The starting design is an antibody Fv that sits against a CcdB family protein from Sphingomonas sp., using loops from both chains.

Target sequence: MAQFDAVKLRSGEFVVVLQSDLVDYLPTRLVAPLVPIDEAPSKVDRLNPIVTIDGRQYLIAVHLAATVPARQIGPTEMMLRDYDFMIKAALDILISGF

Starting design: VH: EVQLVESGGGLVQPKGSLKLSCAASGFIFSEYAMNWVRQAPGKGLEWVARINIAAWGYATYYADSVKDRFTISRDDSQSMLYLQMNNLKTEDTAMYYCVRRNKVLVADGFSYTFDYWGQGTLVTVSA VL: DIQMTQSTSSLSASLGDRVTISCRASQDISNDLNWYQQKPDGTVKVLIYYASNLHSGVPSRFSGSGSGTDYSLTISNLEQEDIATYFCQQVFEVPNTFGGGTKLEIK

Computed backbone of the complex, before any changes:
Amino acid sequence: MAQFDAVKLRSGEFVVVLQSDLVDYLPTRLVAPLVPIDEAPSKVDRLNPIVTIDGRQYLIAVHLAATVPARQIGPTEMMLRDYDFMIKAALDILISGF
Amino acid sequence: EVQLVESGGGLVQPKGSLKLSCAASGFIFSEYAMNWVRQAPGKGLEWVARINIAAWGYATYYADSVKDRFTISRDDSQSMLYLQMNNLKTEDTAMYYCVRRNKVLVADGFSYTFDYWGQGTLVTVSA
Amino acid sequence: DIQMTQSTSSLSASLGDRVTISCRASQDISNDLNWYQQKPDGTVKVLIYYASNLHSGVPSRFSGSGSGTDYSLTISNLEQEDIATYFCQQVFEVPNTFGGGTKLEIK
């Protein structure tokens, strides 16, 4: 499972993996929810990148990042590596304020 | 004291509709994913549906046996869980339980329990 | 979907006995296995979570074991209040399916 993959957790949640591949030996993964744009609350500008997966738009709720057990990570639905700078920028806002 | 109180069960004819309610108290309702579980007379437990919390976009999940006929919803401001049941079948006859899903720490991260169950509300689908 | 099988649907035992209830999953569920007690009045309580962890307030005569696909609930020193139906449940993946239940009766 690679960083910035969109996956469905075995418990059913749709997420993007934020965890670096360099620390994939840990029993947990840092993830952020993928929320369909039509079901999302108000967007928080640069904190909530919008991505397209199979023709549907999703908001990445970076401010709601959480850890999940690695055993819960299901098959990759889509690789979001093309959005890597956008997602990292959102994380930097959360961690550093800019 | 965690309490879950179901209501809205009753007798209904096939192809009819019914809406179940569950009033929650004694905990911060908005922090927990909620489920419906049913038990047909003399049978085992069957998971029916789940609705997640706002942090997960209120995502919903359904058993194949009820998909497209049942709709789970919640109102966090009133601490209420709902199950709208449409196009009812005799196979839907059961006691319906409102159930809280709890997240618990375990050796390998965390896991889940269905830790509090209501008393149930009976739905009978009969001609 | 993951099927949960409790091969024994009914079990009779004497007070003070040690009983074991089995549960098998159709695939590896990584210890995401819970046990529930349903009393004759319909009240349901969680006993064991994550295969072997005792839920708060549950008597220590209850224990859980197993891994992979095979799991067990053990009740030592059986008491009258243990008359109930016992269900296993996997919480590894949705749908979170239950076993068919094992009804325990006292001789």

Numbering runs sequentially along each chain, without an antibody scheme. Heavy-chain Trp56 rests on target Glu13, Val15 and Pro33, while heavy-chain Arg101 forms a salt bridge with that glutamate. Heavy-chain Phe110 lies along target Thr67, Val68 and Pro69. Target Arg71 pairs with heavy-chain Asp108 and light-chain Asp32, and light-chain residues 92 to 94 in CDR-L3 meet target Arg10.

Nothing here is measured in a lab: every structure and outcome is a computer prediction. Each design is compared with the working design, the best one so far.

The first design changes light-chain Phe92 to Asp and Glu93 to Asp. Predicted affinity falls sharply. Both original residues lean on target Arg10, with Glu93 also forming a salt bridge, and the model cannot place the mutant reliably. Extra negative charge might seem to suit an arginine, but short aspartates probably sacrifice packing and reach.

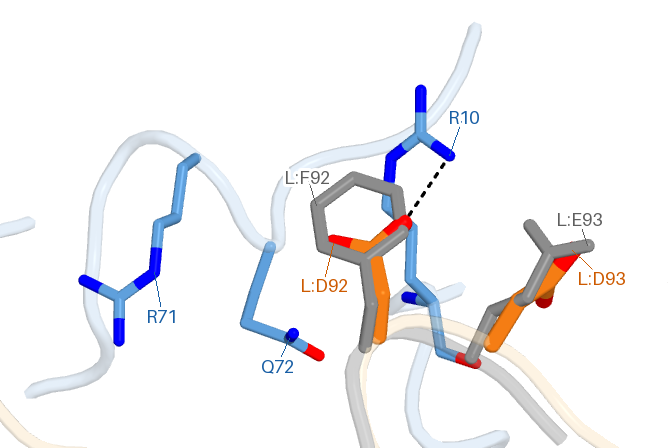
Light-chain Phe92 to Asp and Glu93 to Asp, with old side chains gray, new ones orange, and target Arg10, Arg71 and Gln72 blue. Only one of the repeated predictions is pictured each time, with dashes for its possible hydrogen bonds; the text follows the consensus of the predictions, so the two can differ.

Changing heavy-chain Trp56 to Val and Phe110 to Thr is expected to hurt. The original rings cover the target around Pro33 and Val68 respectively, surfaces that small branched side chains probably cannot span. No dependable pose emerges to check this.

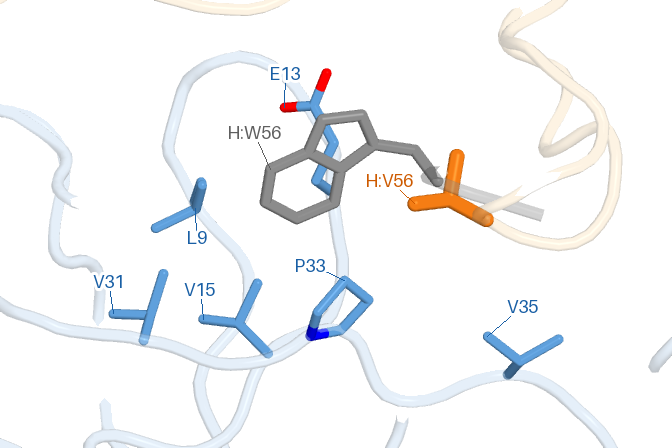
Heavy-chain Trp56 to Val near target Glu13, Val15 and Pro33.

Next come heavy-chain Arg101 to Lys and Lys103 to Glu, with light-chain Tyr50 to Trp. Predicted binding is essentially unchanged. Position 101 loses its salt bridge to target Glu13, position 103 stops grazing target Thr67, and the tryptophan settles against target Arg71. Losses and gains may cancel, and the mutations are not kept.

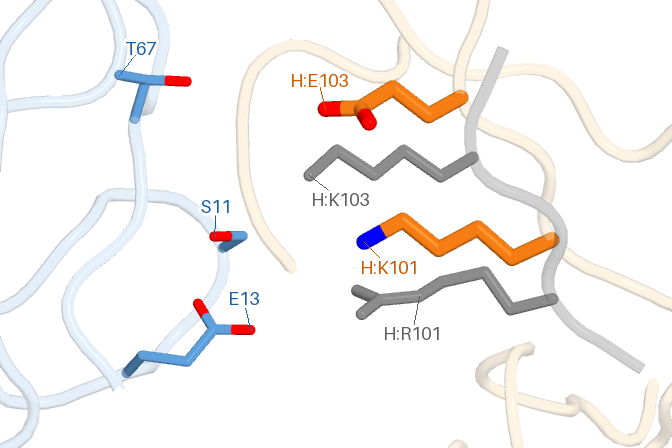
Heavy-chain Arg101 to Lys and Lys103 to Glu, with target Ser11, Glu13 and Thr67.

With heavy-chain Ala55 to Met and light-chain Val94 to Ile, predicted affinity rises. Methionine lies against target Leu64, which alanine hardly reaches. Isoleucine keeps valine's backbone hydrogen bond to target Arg10 and its contact with Ser11, and light-chain Asp32 gains packing against target Arg71. The new hydrophobic contact is a plausible cause, though neither mutation is tested alone. Both enter the working design.

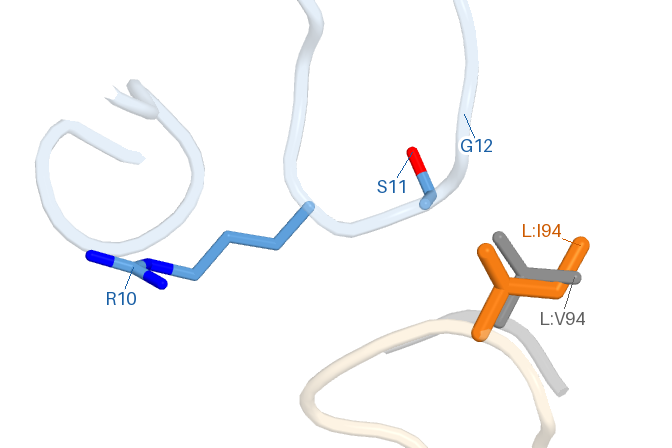
Light-chain Val94 to Ile beside target Arg10, Ser11 and Gly12.

Heavy-chain Met55 to Val and light-chain Phe92 to Tyr leave predicted binding about level. Valine still reaches target Leu64, and tyrosine keeps the ring on target Arg10 while adding a hydrogen bond to it. Light-chain Asp32 loses its packing against target Arg71. Both mutations appear tolerated, but neither is carried forward.

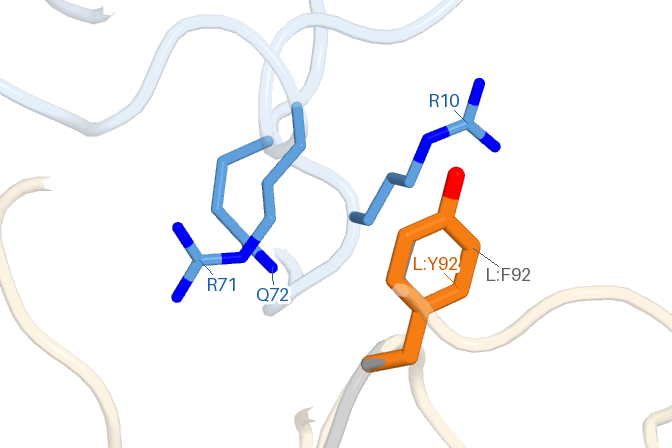
Light-chain Phe92 to Tyr among target Arg10, Arg71 and Gln72.

A design with heavy-chain Met55 to Arg, Trp56 to Tyr and Val106 to Leu is more likely to bind, by the model. Arginine spans target Pro33 and Leu64 and hydrogen bonds to the latter's backbone. Tyrosine holds target Glu13 and Pro33 but releases Val15, while position 106 still only skims target Arg71. Heavy-chain Asp108 trades a backbone hydrogen bond to target Arg71 for packing against Pro27. The longer reach at 55 may complement the smaller ring next door, and all three mutations are kept.

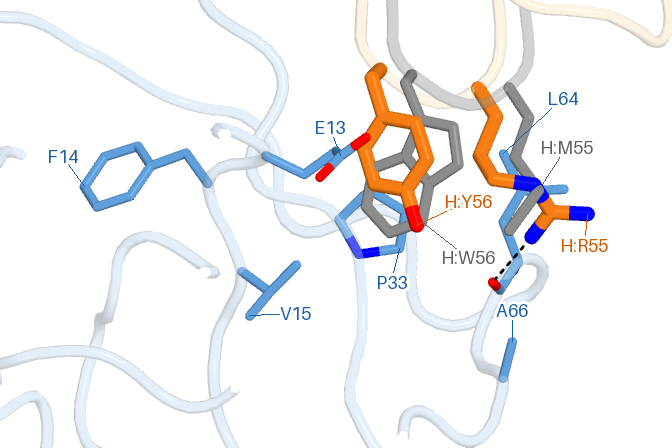
Heavy-chain Trp56 to Tyr and Met55 to Arg, with target Glu13, Val15, Pro33 and Leu64.

Light-chain Asp32 to Gln and Phe92 to Asp are expected to hurt badly. One removes the charge that pairs with target Arg71, and the other removes the ring on target Arg10. Either could matter, and the complex is too uncertain to reveal new contacts.

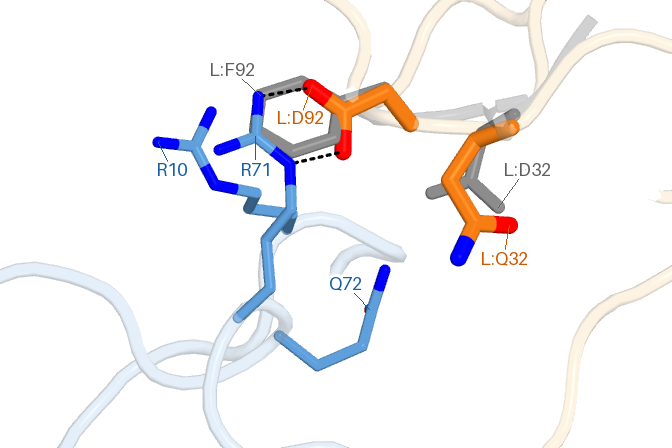
Light-chain Phe92 to Asp and Asp32 to Gln near target Arg10, Arg71 and Gln72.

Another design pairs heavy-chain Ser111 to Tyr with light-chain Asp32 to Glu. Predicted binding is greatly reduced. Tyrosine, like serine, only brushes target Arg71. Glutamate keeps the salt bridge to that arginine, packs against it and adds a hydrogen bond to target Gln72, while heavy-chain Asp108 gains a salt bridge to Arg71. These contacts do not explain the loss.

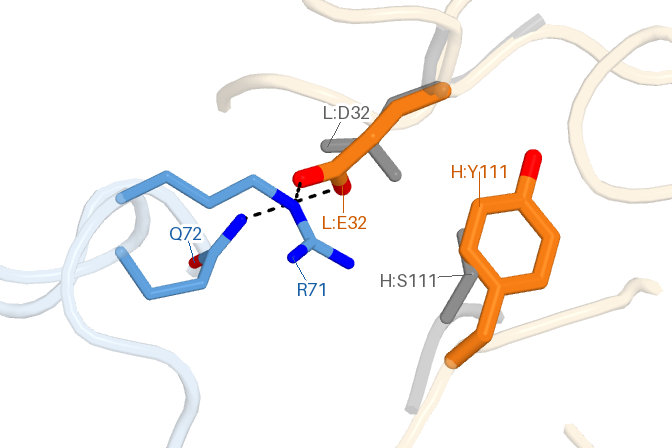
Light-chain Asp32 to Glu and heavy-chain Ser111 to Tyr beside target Arg71 and Gln72.

After heavy-chain Arg55 to Lys and light-chain Ser30 to Tyr, predicted binding is improved. Lysine still covers target Pro33 and Leu64, though without the backbone hydrogen bond. Tyrosine rests against target Arg71, which serine scarcely meets. Light-chain Phe92 now contacts that arginine too, while light-chain Glu93 loses its packing on target Arg10. Aromatic rings suit arginine's flat charged group, which may account for the gain. This becomes the working design.

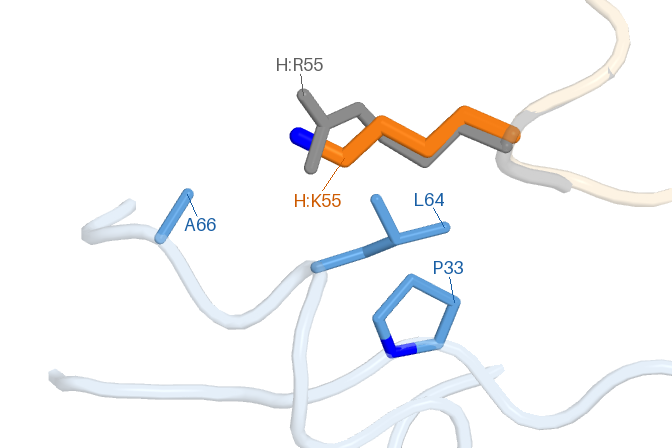
Heavy-chain Arg55 to Lys, with target Pro33, Leu64 and Ala66.

Heavy-chain Lys55 to Ala and Tyr56 to Phe come with light-chain Ile94 to Val, and predicted affinity falls steeply. Alanine retains only a faint touch on target Pro33 and Leu64, whereas the other two positions keep their contacts. Lost packing at 55 is a reasonable suspect, although the missing tyrosine hydroxyl could also matter.

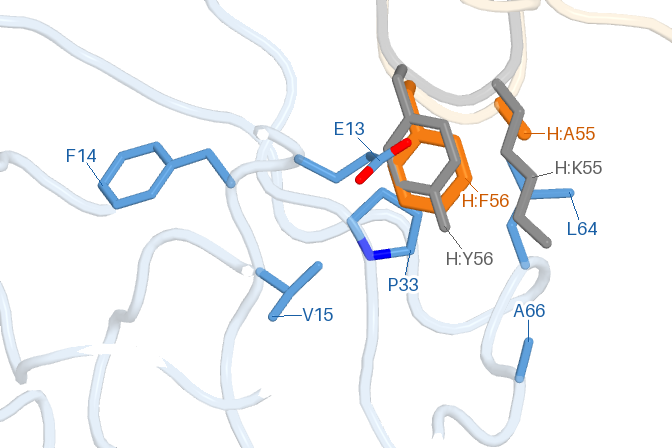
Heavy-chain Tyr56 to Phe and Lys55 to Ala near target Glu13, Pro33 and Leu64.

Combining heavy-chain Tyr56 to Thr, Arg101 to Tyr and Asp108 to Tyr makes the antibody far less likely to bind, by the model. Target Glu13 loses both the ring beside it and its charged partner, and a bulky residue replaces the aspartate at target Pro27. With no trustworthy pose, the cause stays open.

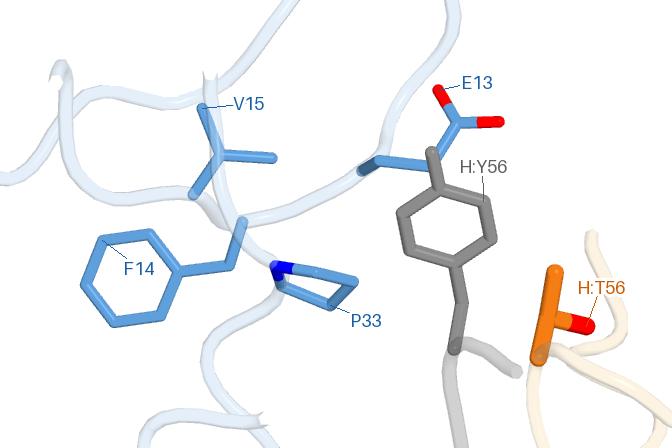
Heavy-chain Tyr56 to Thr beside target Glu13, Val15 and Pro33.

Heavy-chain Tyr56 to Trp and Asp108 to Ser strongly reduce predicted binding. Tryptophan regains target Val15, but heavy-chain Lys55 loses target Pro33, and serine hardly reaches target Pro27. The larger ring may compete with its neighbour, or the aspartate may be important.

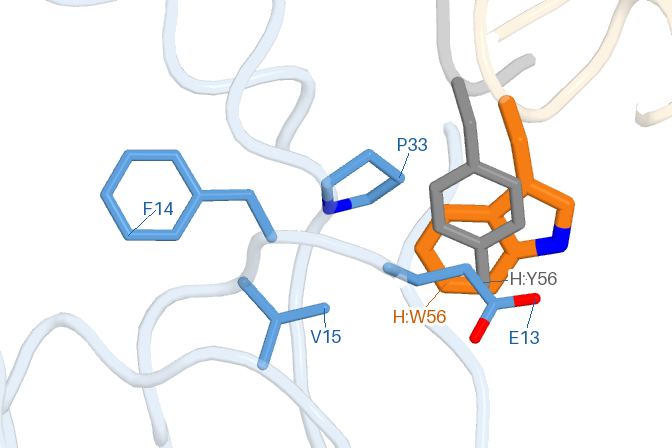
Heavy-chain Tyr56 to Trp, with target Glu13, Val15 and Pro33.

Heavy-chain Lys55 to Ala and Tyr56 to Phe now appear without a light-chain mutation. Predicted affinity again falls a long way. Phenylalanine adds contacts with target Val15 and Ala66, but alanine largely gives up target Pro33 and Leu64. This pair is therefore enough to cause a large loss, even with light-chain Ile94 in place.

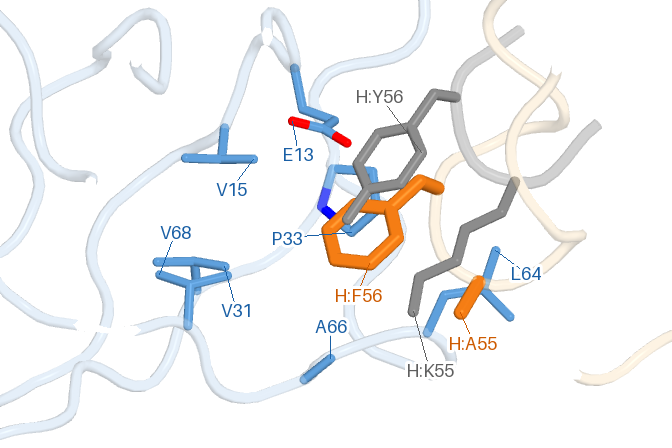
Heavy-chain Tyr56 to Phe and Lys55 to Ala among target Val15, Pro33, Leu64 and Ala66.

Heavy-chain Gly57 to Gln, together with light-chain Tyr30 to Phe and Asp32 to Glu, is expected to hurt. Glutamine makes fuller contact with target Val35, the ring at 30 stays on target Arg71, and glutamate keeps its salt bridge there. The contacts offer no clear explanation, though both designs with light-chain Glu32 lose ground.

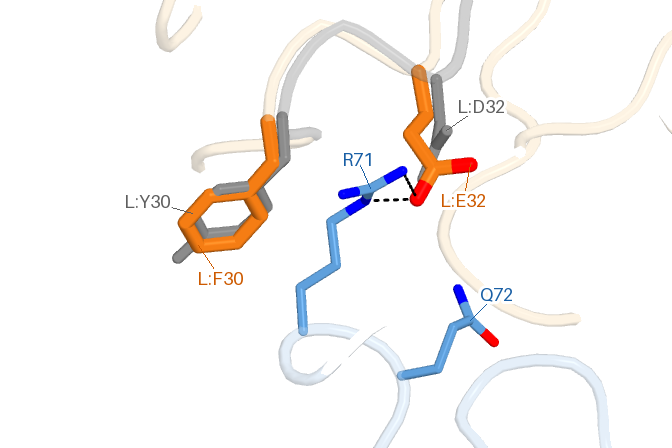
Light-chain Asp32 to Glu and Tyr30 to Phe near target Arg71 and Gln72.

With heavy-chain Gly57 to Ala and Tyr112 to Asp, plus light-chain Tyr30 to Gln, predicted binding is reduced. Alanine only grazes the target around Val35, and position 112 loses its slight contact with target Ser11 and Glu13. Glutamine still meets target Arg71, but light-chain Phe92 leaves it, and heavy-chain Arg50 loses its hydrogen bond to the target Ser11 backbone. These losses may outweigh new packing by light-chain Asp32, Tyr50 and Glu93.

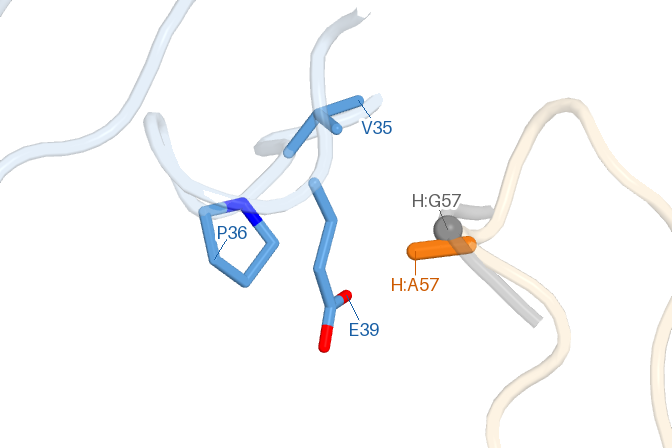
Heavy-chain Gly57 to Ala beside target Val35, Pro36 and Glu39.

The best design overall carries heavy-chain Ala55 to Lys, Trp56 to Tyr and Val106 to Leu, with light-chain Ser30 to Tyr and Val94 to Ile. Its predicted binding is far better than at the start, and its interface is modelled with confidence.

Final design: VH: EVQLVESGGGLVQPKGSLKLSCAASGFIFSEYAMNWVRQAPGKGLEWVARINIAKYGYATYYADSVKDRFTISRDDSQSMLYLQMNNLKTEDTAMYYCVRRNKVLLADGFSYTFDYWGQGTLVTVSA VL: DIQMTQSTSSLSASLGDRVTISCRASQDIYNDLNWYQQKPDGTVKVLIYYASNLHSGVPSRFSGSGSGTDYSLTISNLEQEDIATYFCQQVFEIPNTFGGGTKLEIK

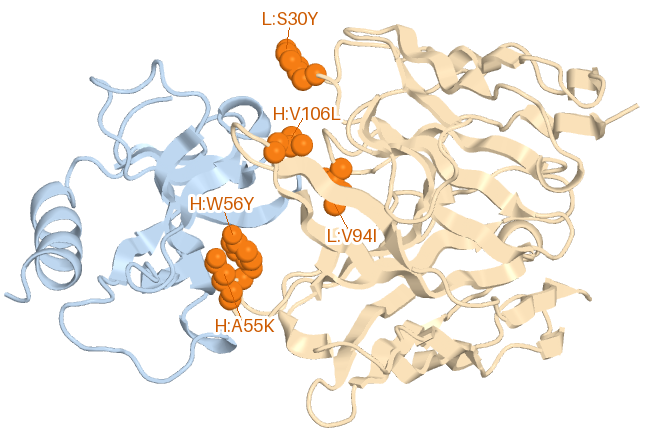
The final complex, with the target pale blue, the binder pale orange and side chains that differ from the start as orange spheres.

On the heavy chain, the predictions favor a long side chain such as lysine at 55, reaching target Pro33 and Leu64, beside a tyrosine at 56. The best design also keeps heavy-chain Asn52 and Arg101 at target Glu13, heavy-chain Asp108 at target Pro27, and heavy-chain Phe110 over target Val68 and Pro69. On the light chain, they favor giving each of the two target arginines a ring and an acid: Tyr30 and Asp32 for target Arg71, and an aromatic at 92 with Glu93 for target Arg10.

Because the mutations come in groups, warnings about single positions are tentative. The predictions disfavor designs that return heavy-chain 55 to alanine, replace heavy-chain Asp108 or light-chain Asp32, or put small residues in place of the rings at heavy-chain 56 and 110 or light-chain 92.